Q: The target is a dienelactone hydrolase domain-containing protein from leotiomyceta.

Target sequence: MQQEWDGFTTVVGYCTYQPARLKVAPVGYCFGAKYVVRSLGDGSIDAGYIAHPAAIEKSELEAVKGPLAIAAAEVDTIFPTNLRHDSEALLQKLGTPWQLNVYAGVTHGFAVRCDLSDKRQKYAKESAFLLALQWFEEHVGA

Starting minibinder: MMRSLIERVLRRLQEQASGDPRARRVAERIVLMFLDPPKAPDPDDDLDEEEHKLFNMMMFQFMRQLLIELRRERRRR

Here is the predicted structure of the unmutated complex.
Amino acid sequence: MQQEWDGFTTVVGYCTYQPARLKVAPVGYCFGAKYVVRSLGDGSIDAGYIAHPAAIEKSELEAVKGPLAIAAAEVDTIFPTNLRHDSEALLQKLGTPWQLNVYAGVTHGFAVRCDLSDKRQKYAKESAFLLALQWFEEHVGA
Amino acid sequence: MMRSLIERVLRRLQEQASGDPRARRVAERIVLMFLDPPKAPDPDDDLDEEEHKLFNMMMFQFMRQLLIELRRERRRR
């Protein structure tokens, strides 16, 4: 079987070397989100998606230079309502595309952990994944 | 149809990651997210910084391949 796929043919090599013409949009969850935001600031990636972010500093968000989508939980002690409101205000000043979705009734980690028998959790997790797919289709393409 | 596409793309990700222990560990986490997500909160920061960066890019690669397959399915209709 011939194993040809643009980004999958060498997973480790793909992550360590990318042709300059290929667009990339890493996906960050919780603490991983910090590295997506930093990379948007230093120009090393083309777009980003983050869910229930942690440890993002104001200066990092202010430096963002590319499209950024955020999937946030309504109840999150790590990314609480006041920080979410502050983040939205900063996003409004960037001049680059952004989207912020807030999912009611879920908590930190909802995009990666889920009681699939709980309809609210299942919907939020699946909807946050669809947001990422739509964001990448819009700003990176396949 | 969607689940079978996801499973197929996840299998590819695992196969491509099989030669590197860090990539293999990350691929296993990605597979669990979609096929059998954990129910309870866990302190999922047993990944170091380099593993987080790898996870972030591997998730993008998975989503990109899934979009490619979805576009192929749409063209057949």
């Amino acid at each position: 079987m011939q194993q040809e796929w643009d980004g999958f043919t060498t997973v480790v090599g793909y992550c360590t070397y990318q042709p300059a013409r290929l667009k990339v949009a890493p996906v960050g969850y919780c603490f991983g989100a910090k590295y997506v935001v930093r990379s948007l600031g230093d120009g090393s990636i083309d777009a980003g998606y983050i869910a229930h972010p942690a440890a993002i500093e104001k200066s990092e968000l202010e430096a963002v230079k590319g499209p950024l989508a955020i999937a946030a939980a309504e109840v999150d002690t790590i990314f609480p309502t006041n920080l979410r409101h502050d983040s939205e205000a900063l996003l409004q000043k960037l001049g680059t595309p952004w989207q912020l979705n807030v999912y009611a009734g879920v908590t930190h980690g909802f995009a990666v952990r889920c009681d699939l028998s709980d309809k609210r959790q299942k919907y939020a997790k699946e909807s946050a994944f669809l947001l990422a797919l739509q964001w990448f289709e819009e700003h990176v393409g396949a | 149809m969607m689940r079978s596409l996801i499973e197929r793309v996840l299998r590819r990700l695992q196969e491509q990651a099989s030669g590197d222990p860090r990539a293999r560990r990350v691929a296993e986490r990605i597979v669990l997210m979609f096929l059998d997500p954990p129910k309870a909160p866990d302190p999922d920061d047993d990944l170091d910084e380099e593993e987080h960066k790898l996870f972030n890019m591997m998730m993008f690669q998975f989503m990109r391949q899934l979009l490619i397959e979805l576009r192929r399915e749409r063209r057949r209709r």

All structures and binding outcomes here are predictions, with no measurements behind them.

Binder Met63 lies against target Val27, Phe129, Ala132, Leu133 and Phe136, and Leu67, also in helix 3, against target Leu133 and Glu137. Do the substitutions M63F and L67R enhance binding?

A: Yes, predicted binding is enhanced, and this variant becomes the reference. Phe63 covers the same hydrophobic patch, perhaps more fully. Arg67 adds a salt bridge to target Glu137 and a hydrogen bond to Gly141's backbone, plausibly suiting the patch's polar edge.

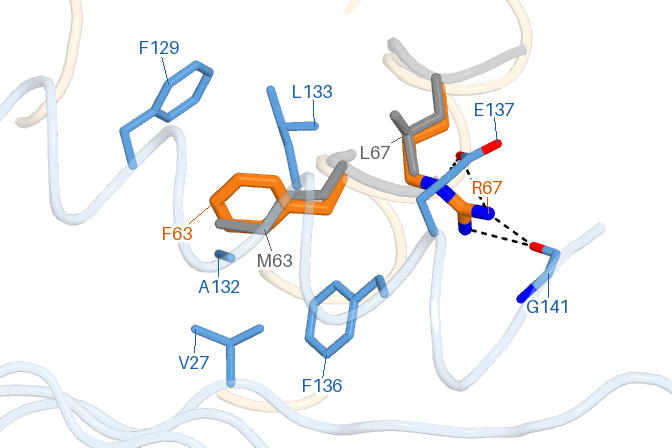
M63F and L67R near target Phe129, Phe136 and Glu137, with old side chains gray, new ones orange and target residues blue. The close-ups each come from a single predicted structure, whose polar contacts are dashed; the text goes by what most predictions agree on, which may be fewer bonds.

Q: Binder Gln16 touches target Val11, Asn56 hydrogen-bonds to the backbone of target Val27 and Gly32, and Phe60 contacts target Val24, Ala25, Phe136 and Val140. Characterise the outcome of Q16K, N56G and F60I.

A: Predicted binding is severely impaired, and no reliable binding arrangement emerges. Glycine may remove an anchor and loosen helix 3, though no substitution is isolated.

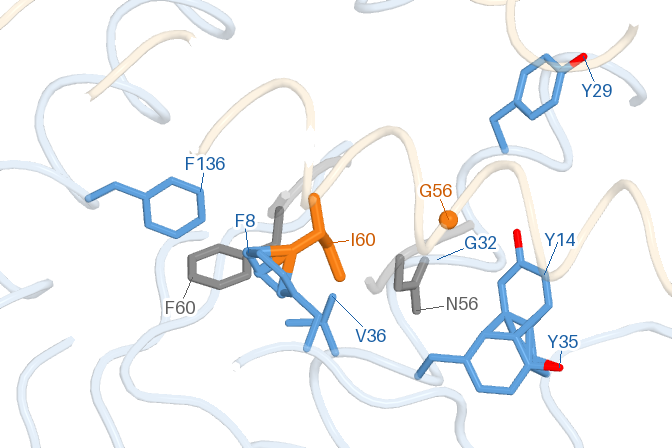
F60I and N56G near target Gly32, Val36 and Phe136.

Q: Suppose F60N and F63L replaced those two rings on the target's hydrophobic surface. Would the binder be poorer?

A: Yes, far poorer in the prediction. The binder shifts, Asn60 hydrogen-bonds to target Val27's backbone, and Leu63 keeps only target Val27 and Phe129. Thinner coverage of the patch may contribute.

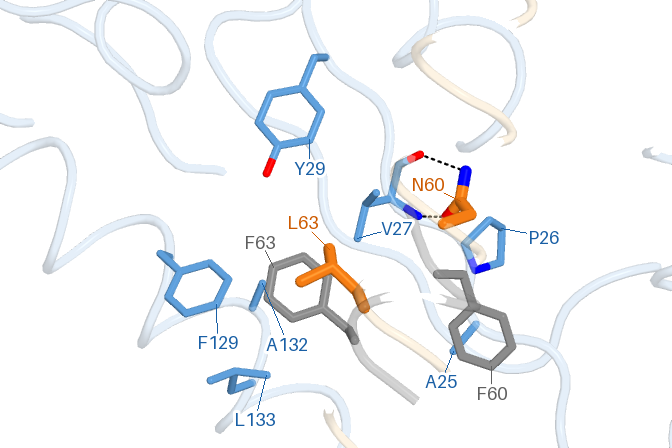
F60N and F63L near target Val27, Phe129 and Leu133.

Q: Binder Ala23, in helix 2, has no lasting contact, while Phe55 meets target Tyr29. Is A23L with F55L an upgrade?

A: No, it's a predicted downgrade. Leu23 reaches target Val12, but Leu55 loses Tyr29, suggesting that the aromatic pairing is useful.

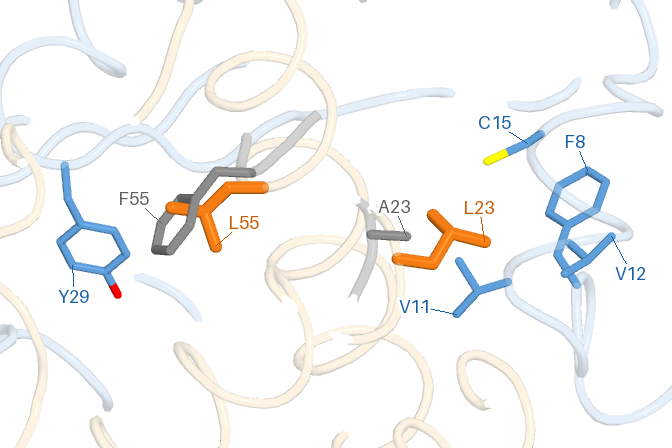
A23L and F55L near target Val12 and Tyr29.

Q: In the binder's loops, Asp20 makes no stable contact and Ala40 touches target Arg113; helical Leu66 rests on target Phe129. Do D20E, A40L and L66K enhance binding?

A: No, modelled binding is diminished. The binder shifts, Glu20 hydrogen-bonds to target Phe8's backbone, and Leu40 loses Arg113. Lys66 stays on Phe129, where its charge may be unwelcome.

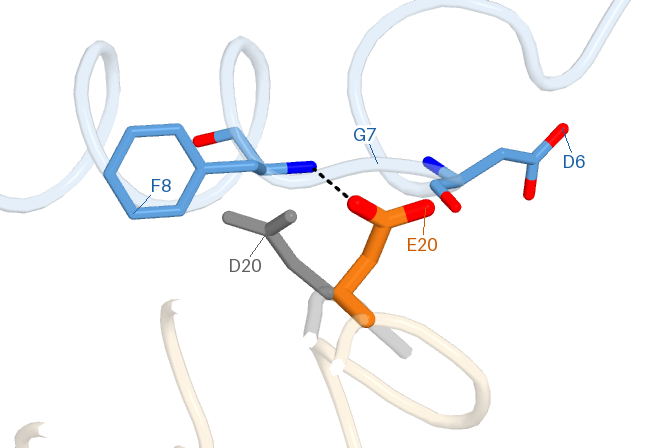
D20E near target Gly7 and Phe8, with the old binder overlaid on the new pose.

Q: Binder Arg12 has no regular partner, loop residue Asp42 forms a salt bridge with target Arg113, and Phe60 still contacts target Val24, Ala25, Phe136 and Val140. What comes of R12Q, D42Y and F60G?

A: Improved predicted binding, making this the reference. Gln12 meets target Trp5, Tyr42 lies on target Gly109, Val112 and Arg113, and Gly60 only grazes the target. Binder Leu66 and Leu70 gain target Leu133, so removing bulk may let helix 3 settle. Phe60 is dispensable here, though credit cannot be assigned.

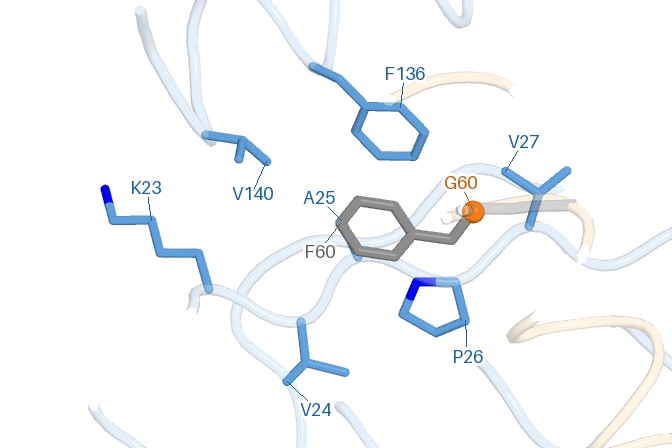
F60G near target Ala25, Pro26 and Val27.

Q: Binder Gln12 and Gln65 touch target Trp5, Leu66 touches target Phe129 and Leu133, and Arg64 lacks a steady partner. With Q12F, R64Y, Q65Y and L66M, would the binder be poorer?

A: No, it is predicted to be about as good, so the reference stays. Tyr64 gains target Leu22, but Phe12 and Tyr65 lose Trp5 and Met66 loses Leu133. These changes may offset each other.

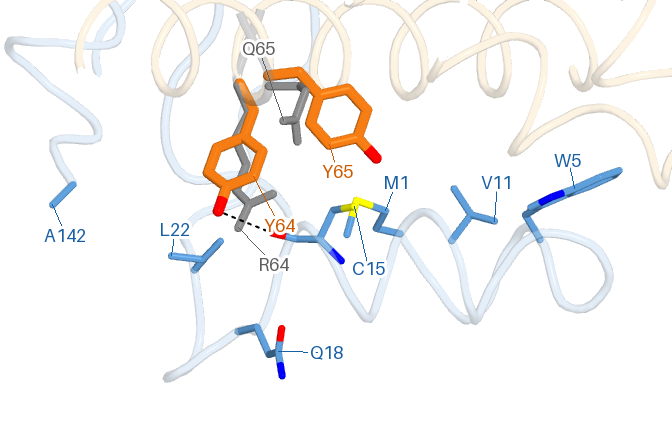
R64Y and Q65Y near target Trp5, Val11 and Leu22.

Q: Binder Gln16 touches target Phe8 and Thr9, Phe34 touches target Phe129, Pro38 skims target Arg113 and Cys114, and Gln61 touches target Phe8. Is Q16A, F34Q, P38D and Q61R an upgrade?

A: Yes, a predicted upgrade, and the new reference. Ala16, Arg61 and the unchanged Leu13 gather on target Trp5, while Gln34 keeps Phe129. Binder Pro37 and Asp38 form backbone hydrogen bonds with target Cys114. A snugger helix 1 and a better-seated loop could both help.

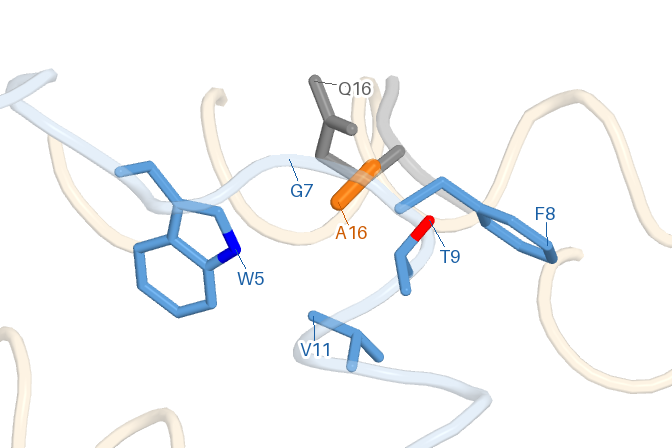
Q16A near target Trp5, Phe8 and Val11.

Q: Binder Ala17 has no persistent contact, and Met59 lies on target Val27 and Tyr29. Do A17H and M59A enhance binding?

A: No, predicted binding is essentially unaltered. His17 finds no partner and Ala59 merely brushes Val27, so the methionine seems expendable.

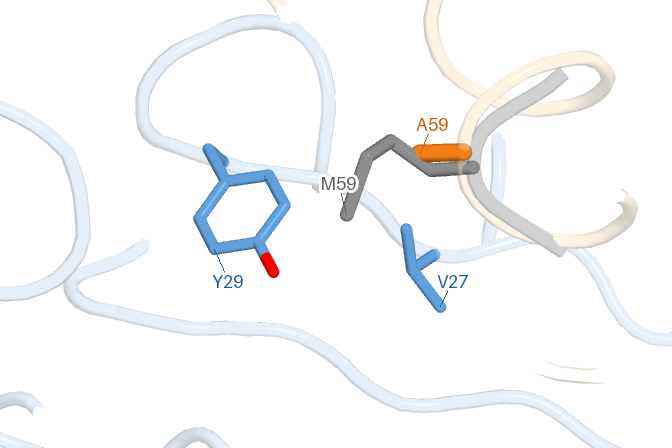
M59A near target Val27 and Tyr29.

Q: Binder Arg64 now touches target Leu22 and hydrogen-bonds to Ala142's backbone. Characterise R64L combined with M59A, which again shortens the side chain on Val27 and Tyr29.

A: Unchanged predicted binding. Ala59 keeps Val27, and Leu64 meets target Ala25, Phe136 and Val140. Hydrophobic contact may compensate for the lost hydrogen bond.

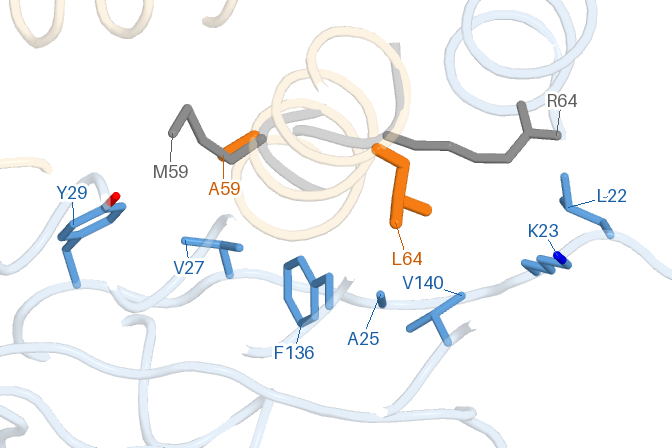
R64L and M59A near target Ala25, Val27 and Phe136.

Q: Binder Leu13 contacts target Trp5 and Val11, and Gln34 contacts target Phe129. Would L13F and Q34L make a poorer binder?

A: No, the prediction is about as good as before. Phe13 loses its contacts, while Leu34 keeps Phe129, which seems to accept polar or nonpolar side chains from this position.

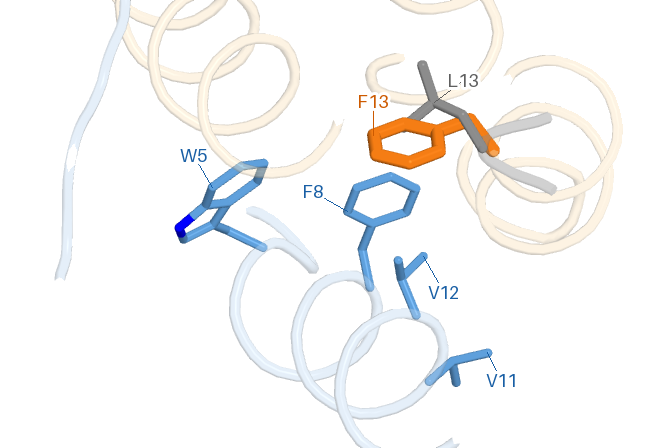
L13F near target Trp5 and Val11.

Q: Binder Tyr42 now lies on target Cys30, His108 and Gly109, hydrogen-bonding to His108; Arg8 and Glu50 hold no contacts. Is R8K, Y42D and E50S an upgrade?

A: No, it's a predicted sideways move. Lys8 and Ser50 remain unengaged, and Asp42 restores the salt bridge to target Arg113. Ring packing and charge pairing appear comparable here.

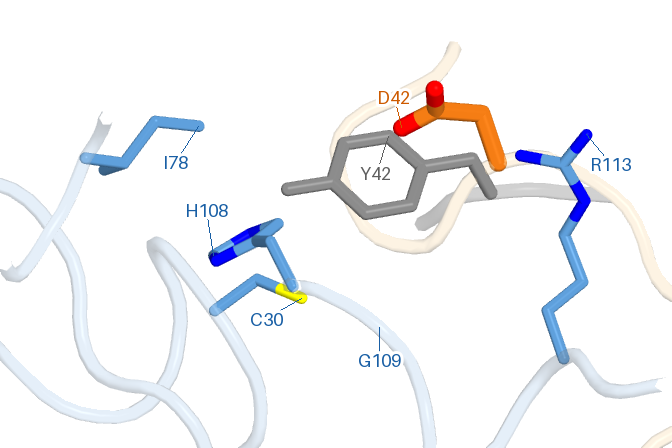
Y42D near target Cys30, His108 and Arg113.

Q: Binder Ala16 touches target Trp5 and Val11, and Asp38 bonds to target Cys114 through the backbone. Do A16M and D38L enhance binding?

A: No, computed binding is essentially unaltered. Met16 loses its contacts, while Leu38 adds target Asp115 and keeps the hydrogen bond, which needs no particular side chain to reach across.

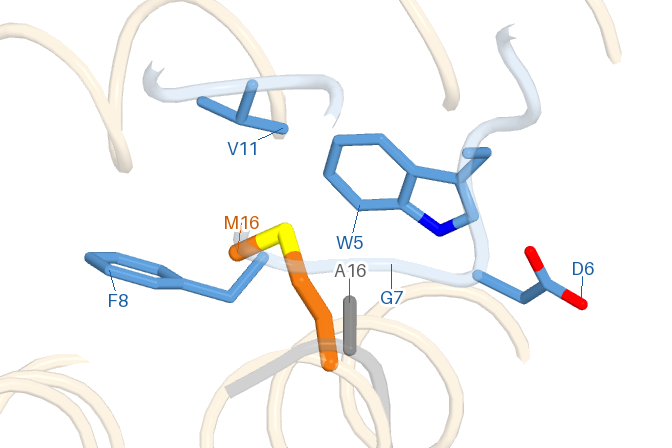
A16M near target Trp5 and Val11.

Q: Binder Gln12 and Gln65 both touch target Trp5, whereas Val31 has no regular partner. Characterise Q12R, V31A and Q65E.

A: Predicted binding is unchanged. None of the new residues holds a contact, and binder Leu13 and Ala16 also leave Trp5, suggesting that these contacts contribute little.

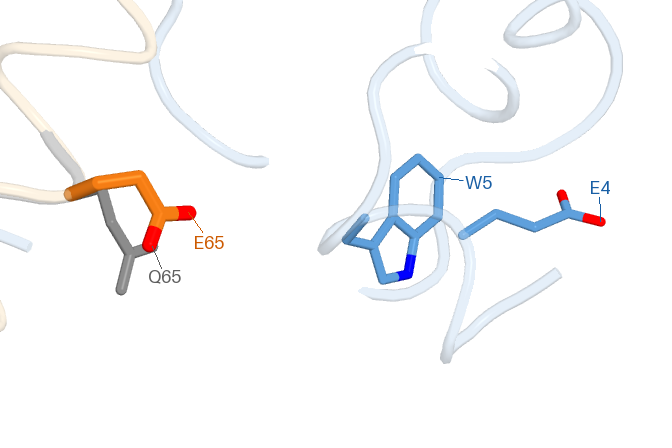
Q65E near target Glu4 and Trp5.

Q: Binder Leu13 touches target Trp5 and Val11, Asn56 bonds to target Val27 and Gly32, and Met57 rests on target Cys15, Val24 and Pro26. Would L13F, N56M and M57W make a poorer binder?

A: Yes, a poorer one, as modelled. Phe13 moves to target Phe8, and Trp57 adds target Ile45. Met56 keeps the backbone bond to Val27 but loses the bond to Gly32. Since L13F is tolerated in an earlier variant, that loss or the bulk of Trp57 is the likelier cause.

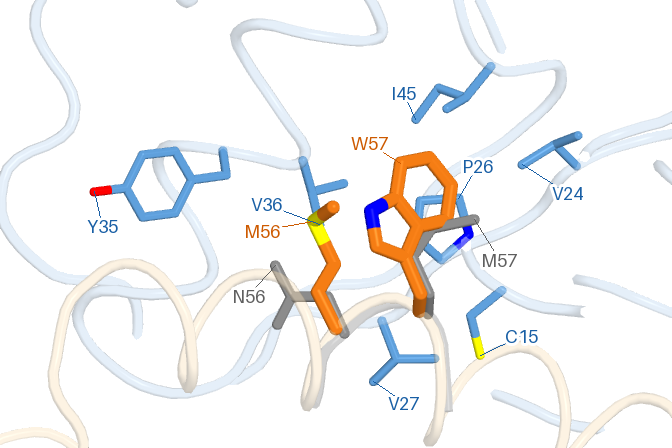
N56M and M57W near target Pro26, Val27 and Ile45.

Q: Binder Asp44, in the long loop, hydrogen-bonds to target Phe31's backbone. Asp20 and Leu54 graze target Val12 and Cys15 respectively, and Glu69 has no steady partner. Is D20V, D44Y, L54Y and E69K an upgrade?

A: No, it's a large predicted downgrade. Tyr44 bonds to target Tyr29's backbone instead and touches Cys30, while the other three hold no contacts. A compact hydrogen-bond acceptor may fit position 44 better, but the contacts do not clearly explain so large a drop.

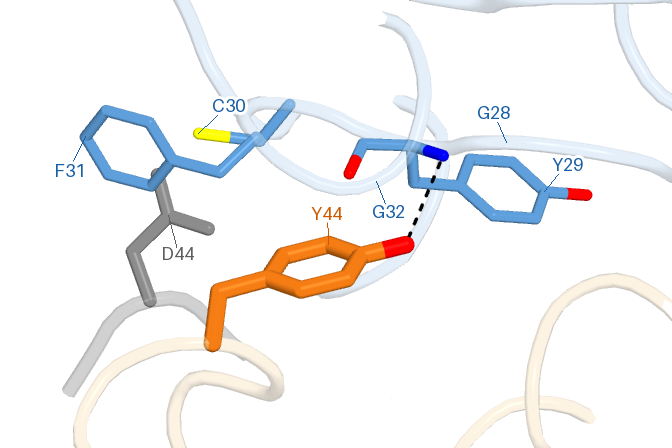
D44Y near target Tyr29, Cys30 and Phe31.

Q: Binder Met58 touches target Val11, Phe62 touches target Phe129, Phe63 covers the hydrophobic patch, and Arg67 pairs with target Glu137 and Gly141. Do M58D, F62L, F63M and R67I enhance binding?

A: No, predicted binding is diminished. Asp58 loses Val11, Leu62 keeps Phe129, and Met63 loses Val27. Ile67 cannot make arginine's polar bonds, although binder Arg74 now pairs with Glu137. Weaker packing and those lost bonds probably share the blame.

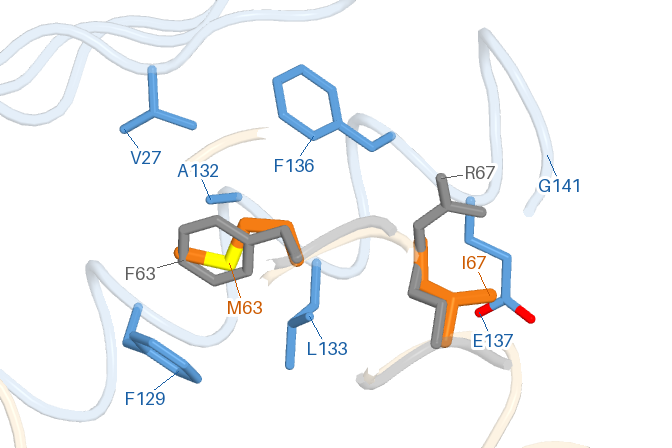
F63M and R67I near target Val27, Phe136 and Glu137.

Q: Which design is best overall?

A: The reference carrying R12Q, Q16A, F34Q, P38D, D42Y, F60G, Q61R, M63F and L67R. It is predicted to bind far better than the start, with a confidently modelled interface.

Final sequence: MMRSLIERVLRQLQEAASGDPRARRVAERIVLMQLDPDKAPYPDDDLDEEEHKLFNMMMGRFFRQLRIELRRERRRR

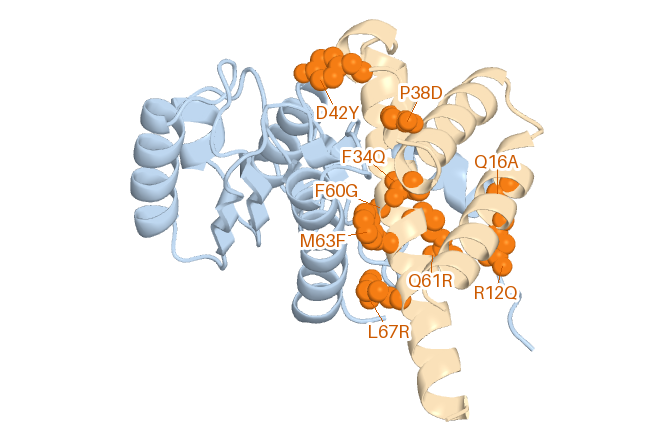
The final complex, with the target pale blue, the binder pale orange and side chains that differ from the start as orange spheres.

Q: What does this target want from a binder?

A: The predictions favor an interface carried by helix 3, though substitutions come in groups and individual roles are inferred. Binder position 63 suits a large aromatic against the target patch around Phe129 and Phe136, flanked by hydrophobic residues at 62 and 66. Arg67 serves target Glu137 and Gly141, Phe55 meets target Tyr29, and Asn56 bonds to the target backbone. Glycine works at 60.

In the binder's loop, the predictions favor Asp44 beside target Phe31, backbone pairing with target Cys114, and either tyrosine or aspartate at 42. Positions 12, 13, 16, 34, 38, 59, 64 and 65 look tolerant.

They disfavor variants that replace Asn56, shrink Phe55 or Phe63, put bulky rings at 44 or 57, or place charge at 58 or 66 against the target's hydrophobic surface.